# Fitting a minibinder to the ice-binding protein of Colwellia

A lone tyrosine stood out among the threonines, serines and alanines at this site on the ice-binding protein from Colwellia sp., our target. Facing it was a helical minibinder of 71 residues.

The target had this sequence: AGPYAVELGEAGTFTILSKSGITDVYPSTVTGNVGTSPITGAALLLNCDEVTGAMYTVDSAGPLPCSINSPYLLELAVSDMGIAYNDAAGRVPADHTELGTGEIGGLTLEPGVYKWSSDVNISTDVTFNGTMDDVWIMQISGNLNQANAKRVTLTGGALAKNIFWQVAGYTALGTYASFEGIVLSKTLISVNTGTTVNGRLLAQTAVTLQKNTINAPTEQYEEAPL

The binder started from this one: DSSEEEEARVNGIYDQLFKGGDPSIEELKAVIEELERMYHASKSPEVKALIVAALELLRAILKDKEAQADQ

Predicted starting complex, target first:
């Protein structure tokens, strides 16, 4: 049930991809590939010991010894990220419009296309319930905000790889929160202290981290930890 | 201001700087100056760390843009 997934192309190989840098308040833990382009690799501010995966930069100014100078790969990934953003934004018709007047905390969301003309706030825990093949596309015209300590919870068989957050404003995830899904943000993605993300952070500007755990989405249903 | 409000303000400045695409050297210098002021005003170690990270990034971008301008 629900729409077909957004094709990420080369962007789908990245856990964090941005155009204007990645900042970090050490220590964060990132599993998967990271990259930024077209900005200088000097703007990729993760340490090598924080990333389990490849770190791609457009030049030789990235973190040593781990960064890989791969401007062509990054150009393709950033192009595909823009295409994916536009694909997600263009899915019509929406199955739900203006749900909760932008507040989705406390709700259990079925698969589908959701459209808001406003900000979307996760002020209490929210649940995505579906099977492993179900897809959610969240079309957000404003900012996406998750309150401190709140959780995005997956039930049934829902997988983070199939939850797409298309955000026209910025994305701000609060402290010590738990977030799931693929974020396609037109601008900043900010992850505050201690938050865990299972998914991908794909920003057309920057991604800012603060002592975070960022994991690529899994391919299998796993029972949620406590 | 709470530290959460200060963090939101830093993120907002960053967002506004890149909202129109590639910021100019003048825009970068202005924002760097504002962030330096916020650094000195803040009482929060976490906010100060965020500002230092932002300044490091913006100074790297500025240096790169100034190098490109020489070509």

Every structure here was a computed model of binder and target together, and every binding outcome was predicted rather than measured. Each design made one replacement in the current lead, the best binder up to that point, and was compared with it.

## The two helices facing the target

We began on the binder's third helix, where glutamate in place of Ala60 was predicted to impair binding. The alanine had rested against the target's Ala42, one small nonpolar side chain meeting another. A long, charged side chain may have been hard to fit there, but the complex could not be modelled reliably, so the cause stayed uncertain. The starting design remained the current lead.

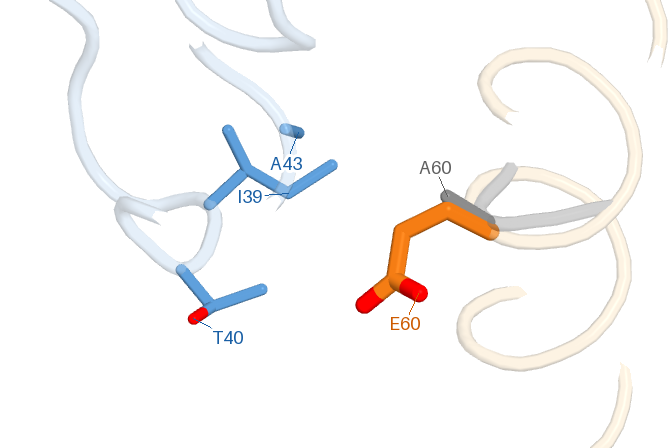
Glutamate (orange) in place of Ala60 (gray), with target Ile39, Thr40 and Ala43 in blue and the old binder laid onto the new pose. Here and below, any dashes link polar atoms that lie close in one sampled model; some don't hold up in repeat predictions, and the text doesn't count them.

On the first helix, with aspartate in place of Asn11, predicted affinity fell. The asparagine had leaned on the target's Leu188 and formed a hydrogen bond with its Ser190. Aspartate has nearly the same shape, but it carries a charge and its side chain cannot donate a hydrogen bond. Either difference might have mattered, though again there was no trustworthy pose to inspect. Asn11 stayed.

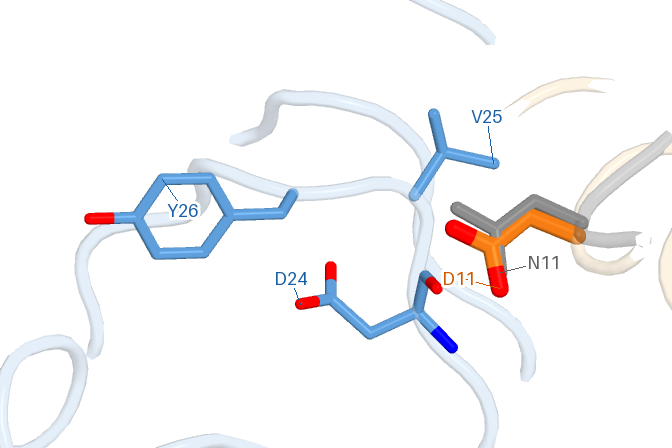
Aspartate in place of Asn11, with target Asp24, Val25 and Tyr26 and the old binder overlaid on the new pose.

One turn along, methionine in place of Tyr14 was predicted to improve binding greatly. The tyrosine had lain against the target's Leu188 and Ala206, whereas methionine only grazed Leu188. The binder shifted, and its Asn11 left Leu188 to form hydrogen bonds with the target's Asn192 and Gln210. Binder Phe18 and Glu56 lost their contacts with target Ser20 and Leu45, respectively.

Why would touching less help? Perhaps the rigid ring had kept the helix from a better seating, which the slimmer, flexible methionine allowed. This design became the current lead.

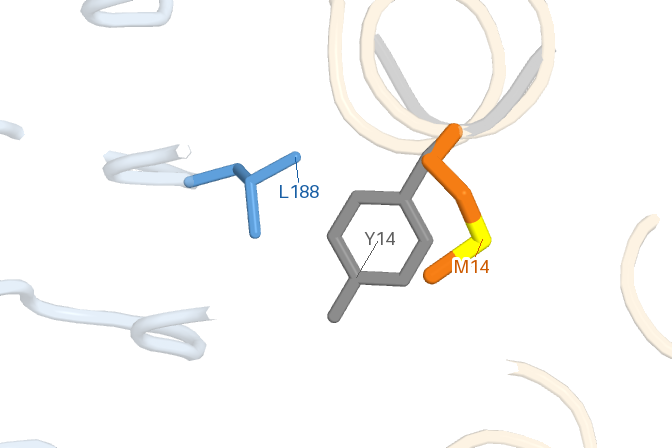
Methionine in place of Tyr14 beside target Leu188, with the old binder overlaid on the new pose.

## The start of the third helix

Glutamate in place of Pro45 left predicted affinity about the same. Neither residue made lasting contact with the target. The binder's neighboring Glu46 gained a salt bridge to target Lys211, but charge pairs exposed to water often contribute little, which may have been the case here. The proline was kept.

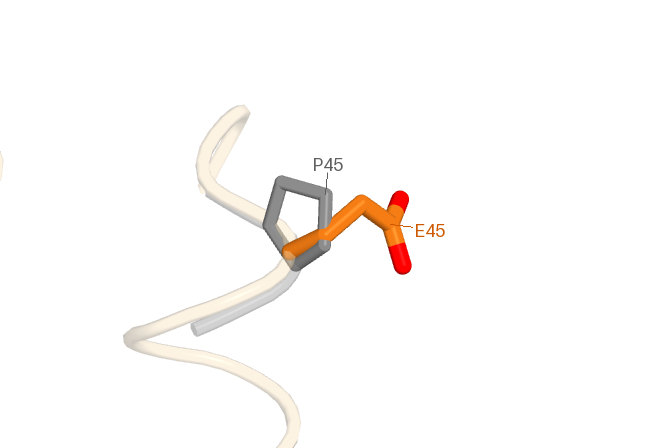
Glutamate in place of Pro45, with no target residue near enough to be drawn.

## The contact face of the first helix

With histidine in place of Asn11, predicted affinity fell sharply. In the current lead, the asparagine had made hydrogen bonds to the target's Asn192 and Gln210. Histidine instead lay against target Tyr170, Ala172, Leu188 and Ser190, and the binder moved. Its Glu7 picked up a hydrogen bond to Asn192, while the backbone of its Phe18 lost one to target Thr187. Taken with the aspartate design, this suggested that the position suited a compact, neutral amide, and Asn11 was retained.

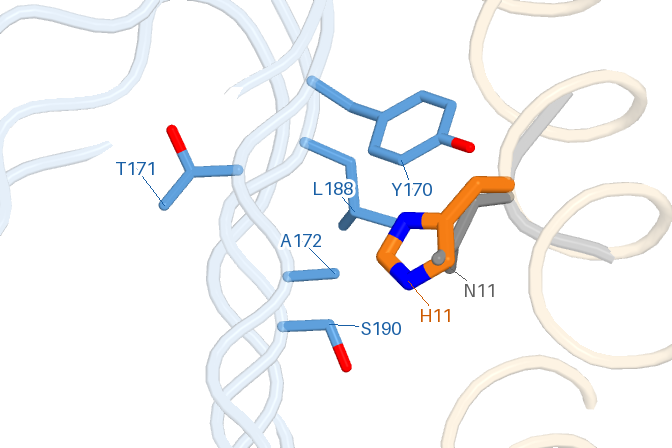
Histidine in place of Asn11 among target Tyr170, Thr171, Ala172, Leu188 and Ser190, with the old binder overlaid on the new pose.

Leucine in place of Phe18 was predicted to impair binding severely. The phenylalanine had covered the target's Leu188 and Thr205, with its backbone hydrogen-bonded to Thr187. Leucine kept only Thr205, the pose shifted, and binder Asn11 lost its hydrogen bonds to target Asn192 and Gln210. Being hydrophobic was apparently not enough: the broad ring probably helped hold the whole helix in register. The current lead kept Phe18.

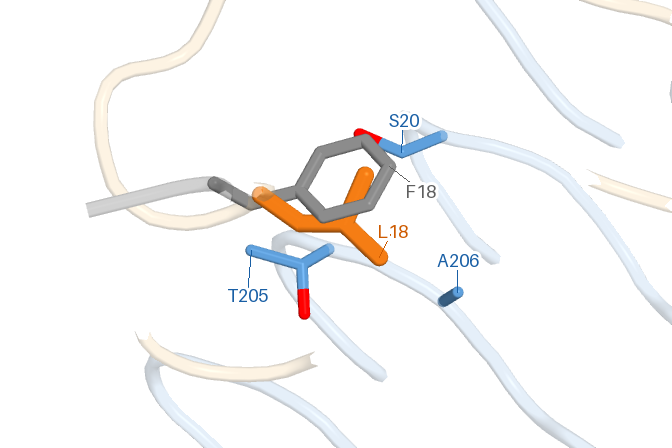
Leucine in place of Phe18 near target Ser20, Thr205 and Ala206, with the old binder overlaid on the new pose.

## The third helix and the binder's loop

Toward the far end of the third helix, tyrosine in place of Asp64 was predicted to improve binding slightly. The aspartate had touched Ile39 in a target loop, and tyrosine kept that contact while reaching the adjacent Pro38. Proline and isoleucine offer nonpolar surfaces, which likely suited an aromatic ring better than a carboxylate. Tyr64 joined Met14 in the current lead.

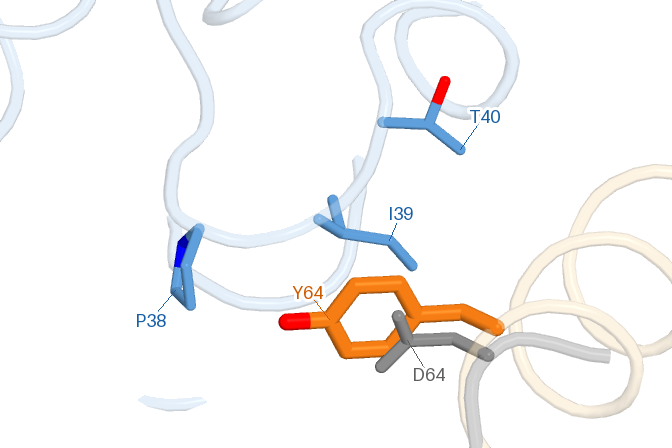
Tyrosine in place of Asp64 beside target Pro38, Ile39 and Thr40.

In the loop after the first helix, tyrosine in place of Gly21 made predicted affinity fall steeply. Glycine had only brushed the target's Thr187 and Thr205, while tyrosine pressed against both, as well as Lys186 and Gln204. Elsewhere, target Ala206 traded binder Phe18 for Leu57, and binder Ile61 and Tyr64 lost target Ile39 and Pro38, respectively. The added bulk may have disturbed the wider fit, or the loop may have needed glycine's backbone freedom. Gly21 stayed.

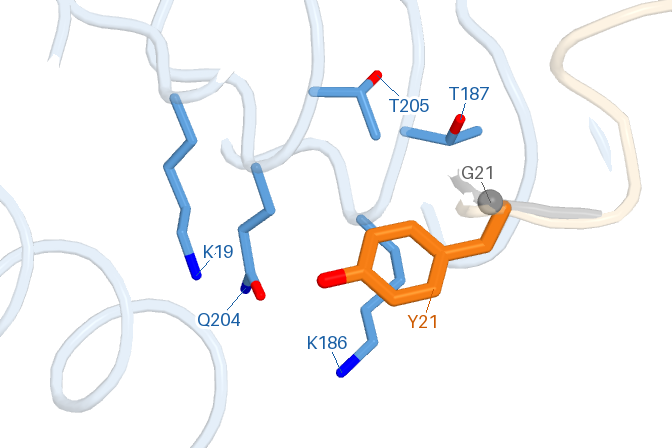
Tyrosine in place of Gly21, with target Lys19, Lys186, Thr187, Gln204 and Thr205.

Back on the third helix, serine in place of Ala53 made no appreciable difference to predicted binding. The alanine's backbone had formed a hydrogen bond with target Thr23, whereas serine bonded to the backbone of target Asp24. Among other changes, binder Glu7 gained a hydrogen bond to target Thr193 and binder Ile61 lost target Ile39. It looked like an even exchange, and the replacement was not carried forward.

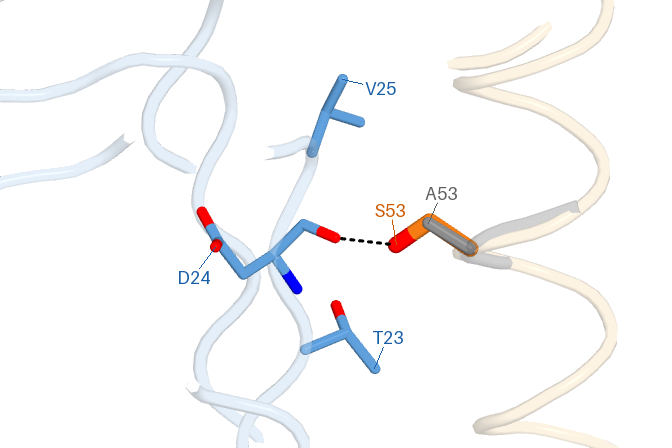
Serine in place of Ala53 alongside target Thr23, Asp24 and Val25.

With phenylalanine in place of Tyr64, predicted affinity held roughly steady. Both rings sat on the target's Pro38 and Ile39, although some contacts changed elsewhere. Because the two side chains differ only by a hydroxyl, the comparison suggested that the ring was the useful part. The current lead kept its tyrosine.

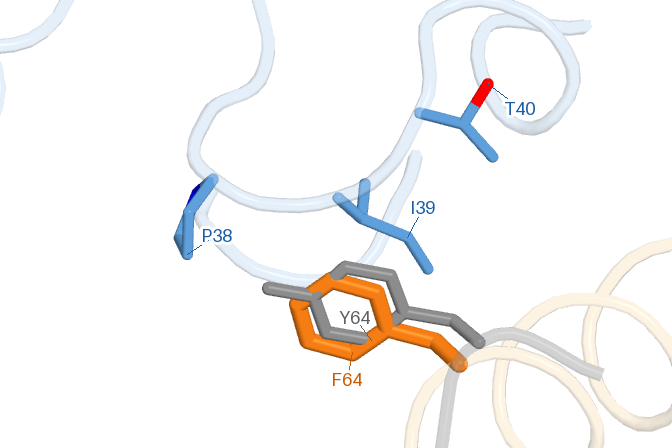
Phenylalanine in place of Tyr64 beside target Pro38, Ile39 and Thr40.

## The patch around the target's Tyr170

On the first helix, glutamine in place of Asp15 was predicted to leave binding essentially unchanged. Aspartate had touched the target's Tyr170 and made a hydrogen bond to its Ser190. Glutamine kept Tyr170 and exchanged that bond for contact with Leu188. Binder Lys19 also came away from Tyr170, and binder Asp22 gained a hydrogen bond to target Ser20. Removing the charge while staying polar seemed to buy little, and the design was set aside.

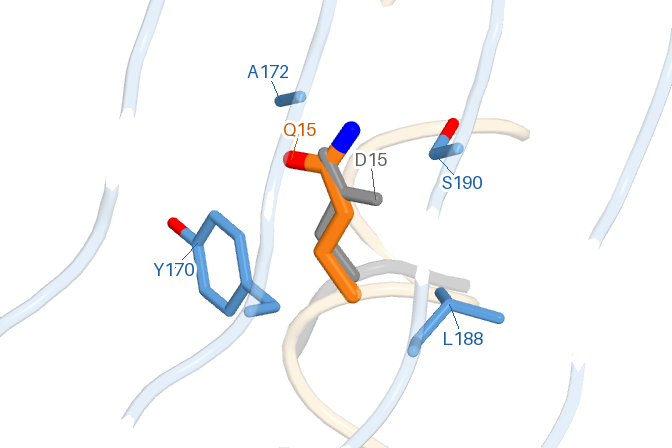
Glutamine in place of Asp15, facing target Tyr170, Ala172, Leu188 and Ser190.

With leucine in place of Asp15, predicted affinity rose slightly. Where aspartate had met the target's Tyr170 and Ser190, leucine nestled against these and also Ala172 and Leu188. Binder Lys19 lost its contact with Tyr170, and binder Ala53 its backbone hydrogen bond to target Thr23. Since neutral glutamine had not helped, the gain probably came from fitting a branched hydrocarbon onto a largely nonpolar patch. The current lead now carried Met14, Leu15 and Tyr64.

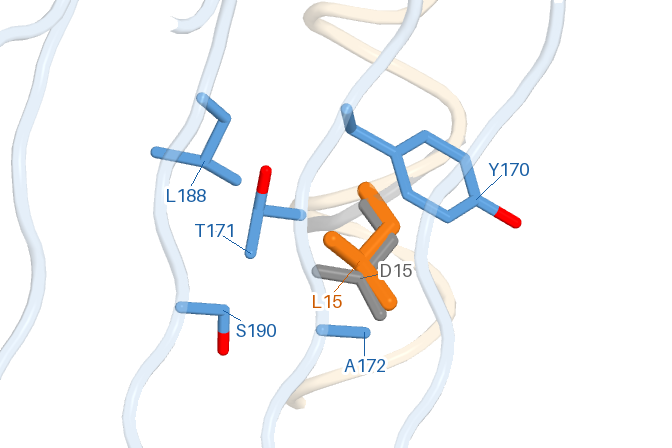
Leucine in place of Asp15, facing target Tyr170, Thr171, Ala172, Leu188 and Ser190.

## Along the target's threonines and serines

Tyrosine in place of Ala54, on the third helix, scarcely moved predicted affinity. Alanine had had no consistent partner, and the ring reached Thr208 on a target strand. At the same time, binder Leu15 lost touch with target Leu188, so the gain and loss may have cancelled. Ala54 remained.

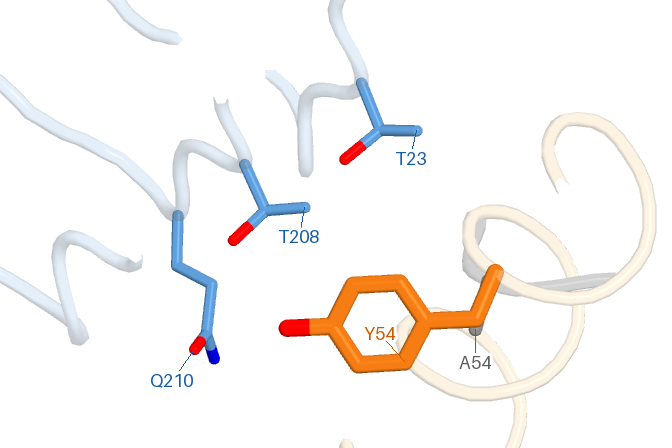
Tyrosine in place of Ala54 near target Thr23, Thr208 and Gln210.

In the binder's loop, valine in place of Asp22 was predicted to bind about as well as the current lead. Aspartate's hydrogen bond to target Ser20 gave way to glancing contact with Ser20 and Thr205, while binder Ala53 regained its backbone bond to target Thr23. The bond to Ser20 thus appeared either modest in value or easily compensated. Valine was not adopted.

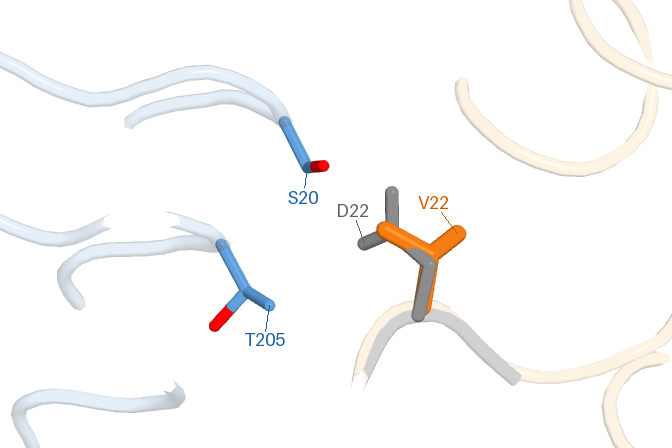
Valine in place of Asp22, with target Ser20 and Thr205.

Asparagine in place of Asp22 kept predicted affinity about level. The amide preserved the hydrogen bond to target Ser20, and binder Glu7 gained one to target Thr193. Together with valine, this argued that the negative charge at position 22 mattered little. The current lead stood.

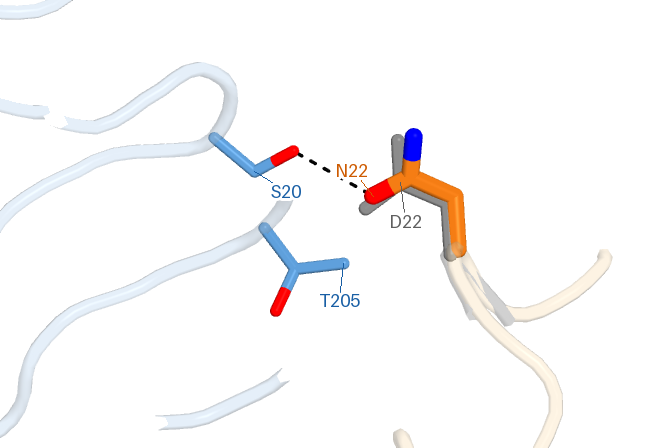
Asparagine in place of Asp22, with target Ser20 and Thr205.

Early in the first helix, glutamine in place of Glu7 had no clear effect on predicted binding. Both side chains merely skimmed the target's Thr193 and Gln210, probably too loosely for the charge to count. Binder Ala53 recovered its backbone bond to target Thr23, and binder Leu15 slipped off target Leu188. Glu7 was kept.

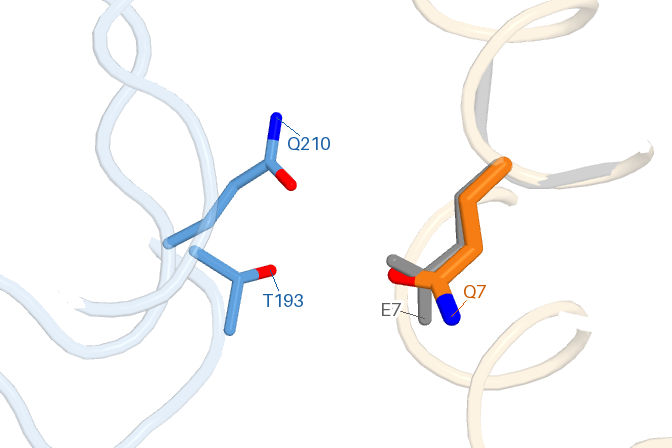
Glutamine in place of Glu7 near target Thr193 and Gln210.

## Against the target's Ile39

With valine in place of Ile61, on the third helix, predicted affinity stayed much the same. Valine is one carbon smaller but similarly branched, and it still reached the target's Ile39, which may explain the tolerance. Binder Glu56 gained contact with target Leu45, while the backbone of binder Phe18 lost its hydrogen bond to target Thr187. The isoleucine stayed.

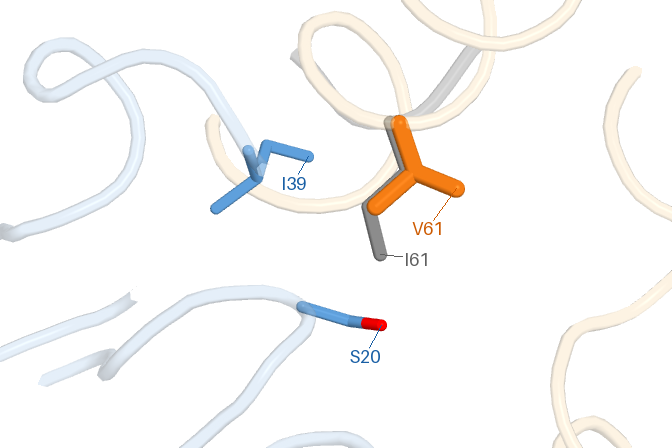
Valine in place of Ile61, with target Ser20 and Ile39.

## The interface as a whole

The best design overall had methionine in place of Tyr14, leucine in place of Asp15 and tyrosine in place of Asp64. It was predicted to bind far better than the starting design, and its interface was modelled with confidence.

Its sequence was: DSSEEEEARVNGIMLQLFKGGDPSIEELKAVIEELERMYHASKSPEVKALIVAALELLRAILKYKEAQADQ

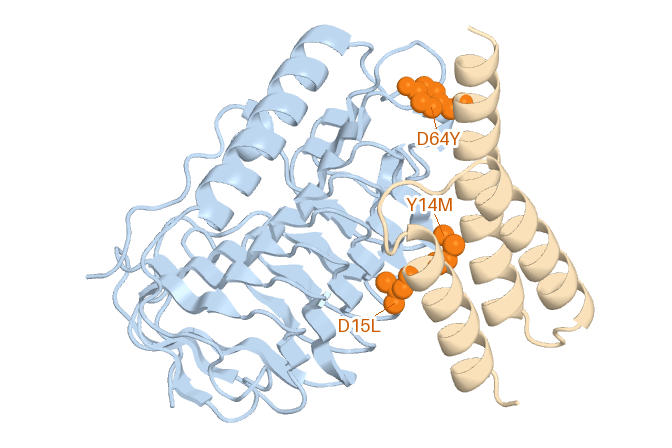
The whole final complex, with the target pale blue, the binder pale orange and the side chains that differ from the start as orange spheres.

So what did this target want from a binder? On the first helix, the predictions favored a small neutral amide at position 11, hydrogen-bonded to target Asn192 and Gln210, and an aromatic ring at 18, over target Leu188, Thr205 and Ala206. Between them, they strongly preferred flexible methionine to tyrosine at 14, and mildly preferred nonpolar leucine at 15, against target Tyr170.

On the third helix, they slightly favored a ring at position 64, either tyrosine or phenylalanine, beside target Pro38 and Ile39. Binder Leu50 and Leu57, which were never varied, completed that face along with a small alanine at 60 and a branched hydrophobic residue at 61. Binder positions 7, 22, 45, 53 and 54 were indifferent to the replacements tried.

The predictions argued against aspartate or histidine at 11, leucine at 18, a bulky tyrosine for the loop glycine at 21, and glutamate at 60. Extra contact at one position was a poor guide to predicted affinity, and what seemed to matter more was how well each side chain let the rest of the binder sit.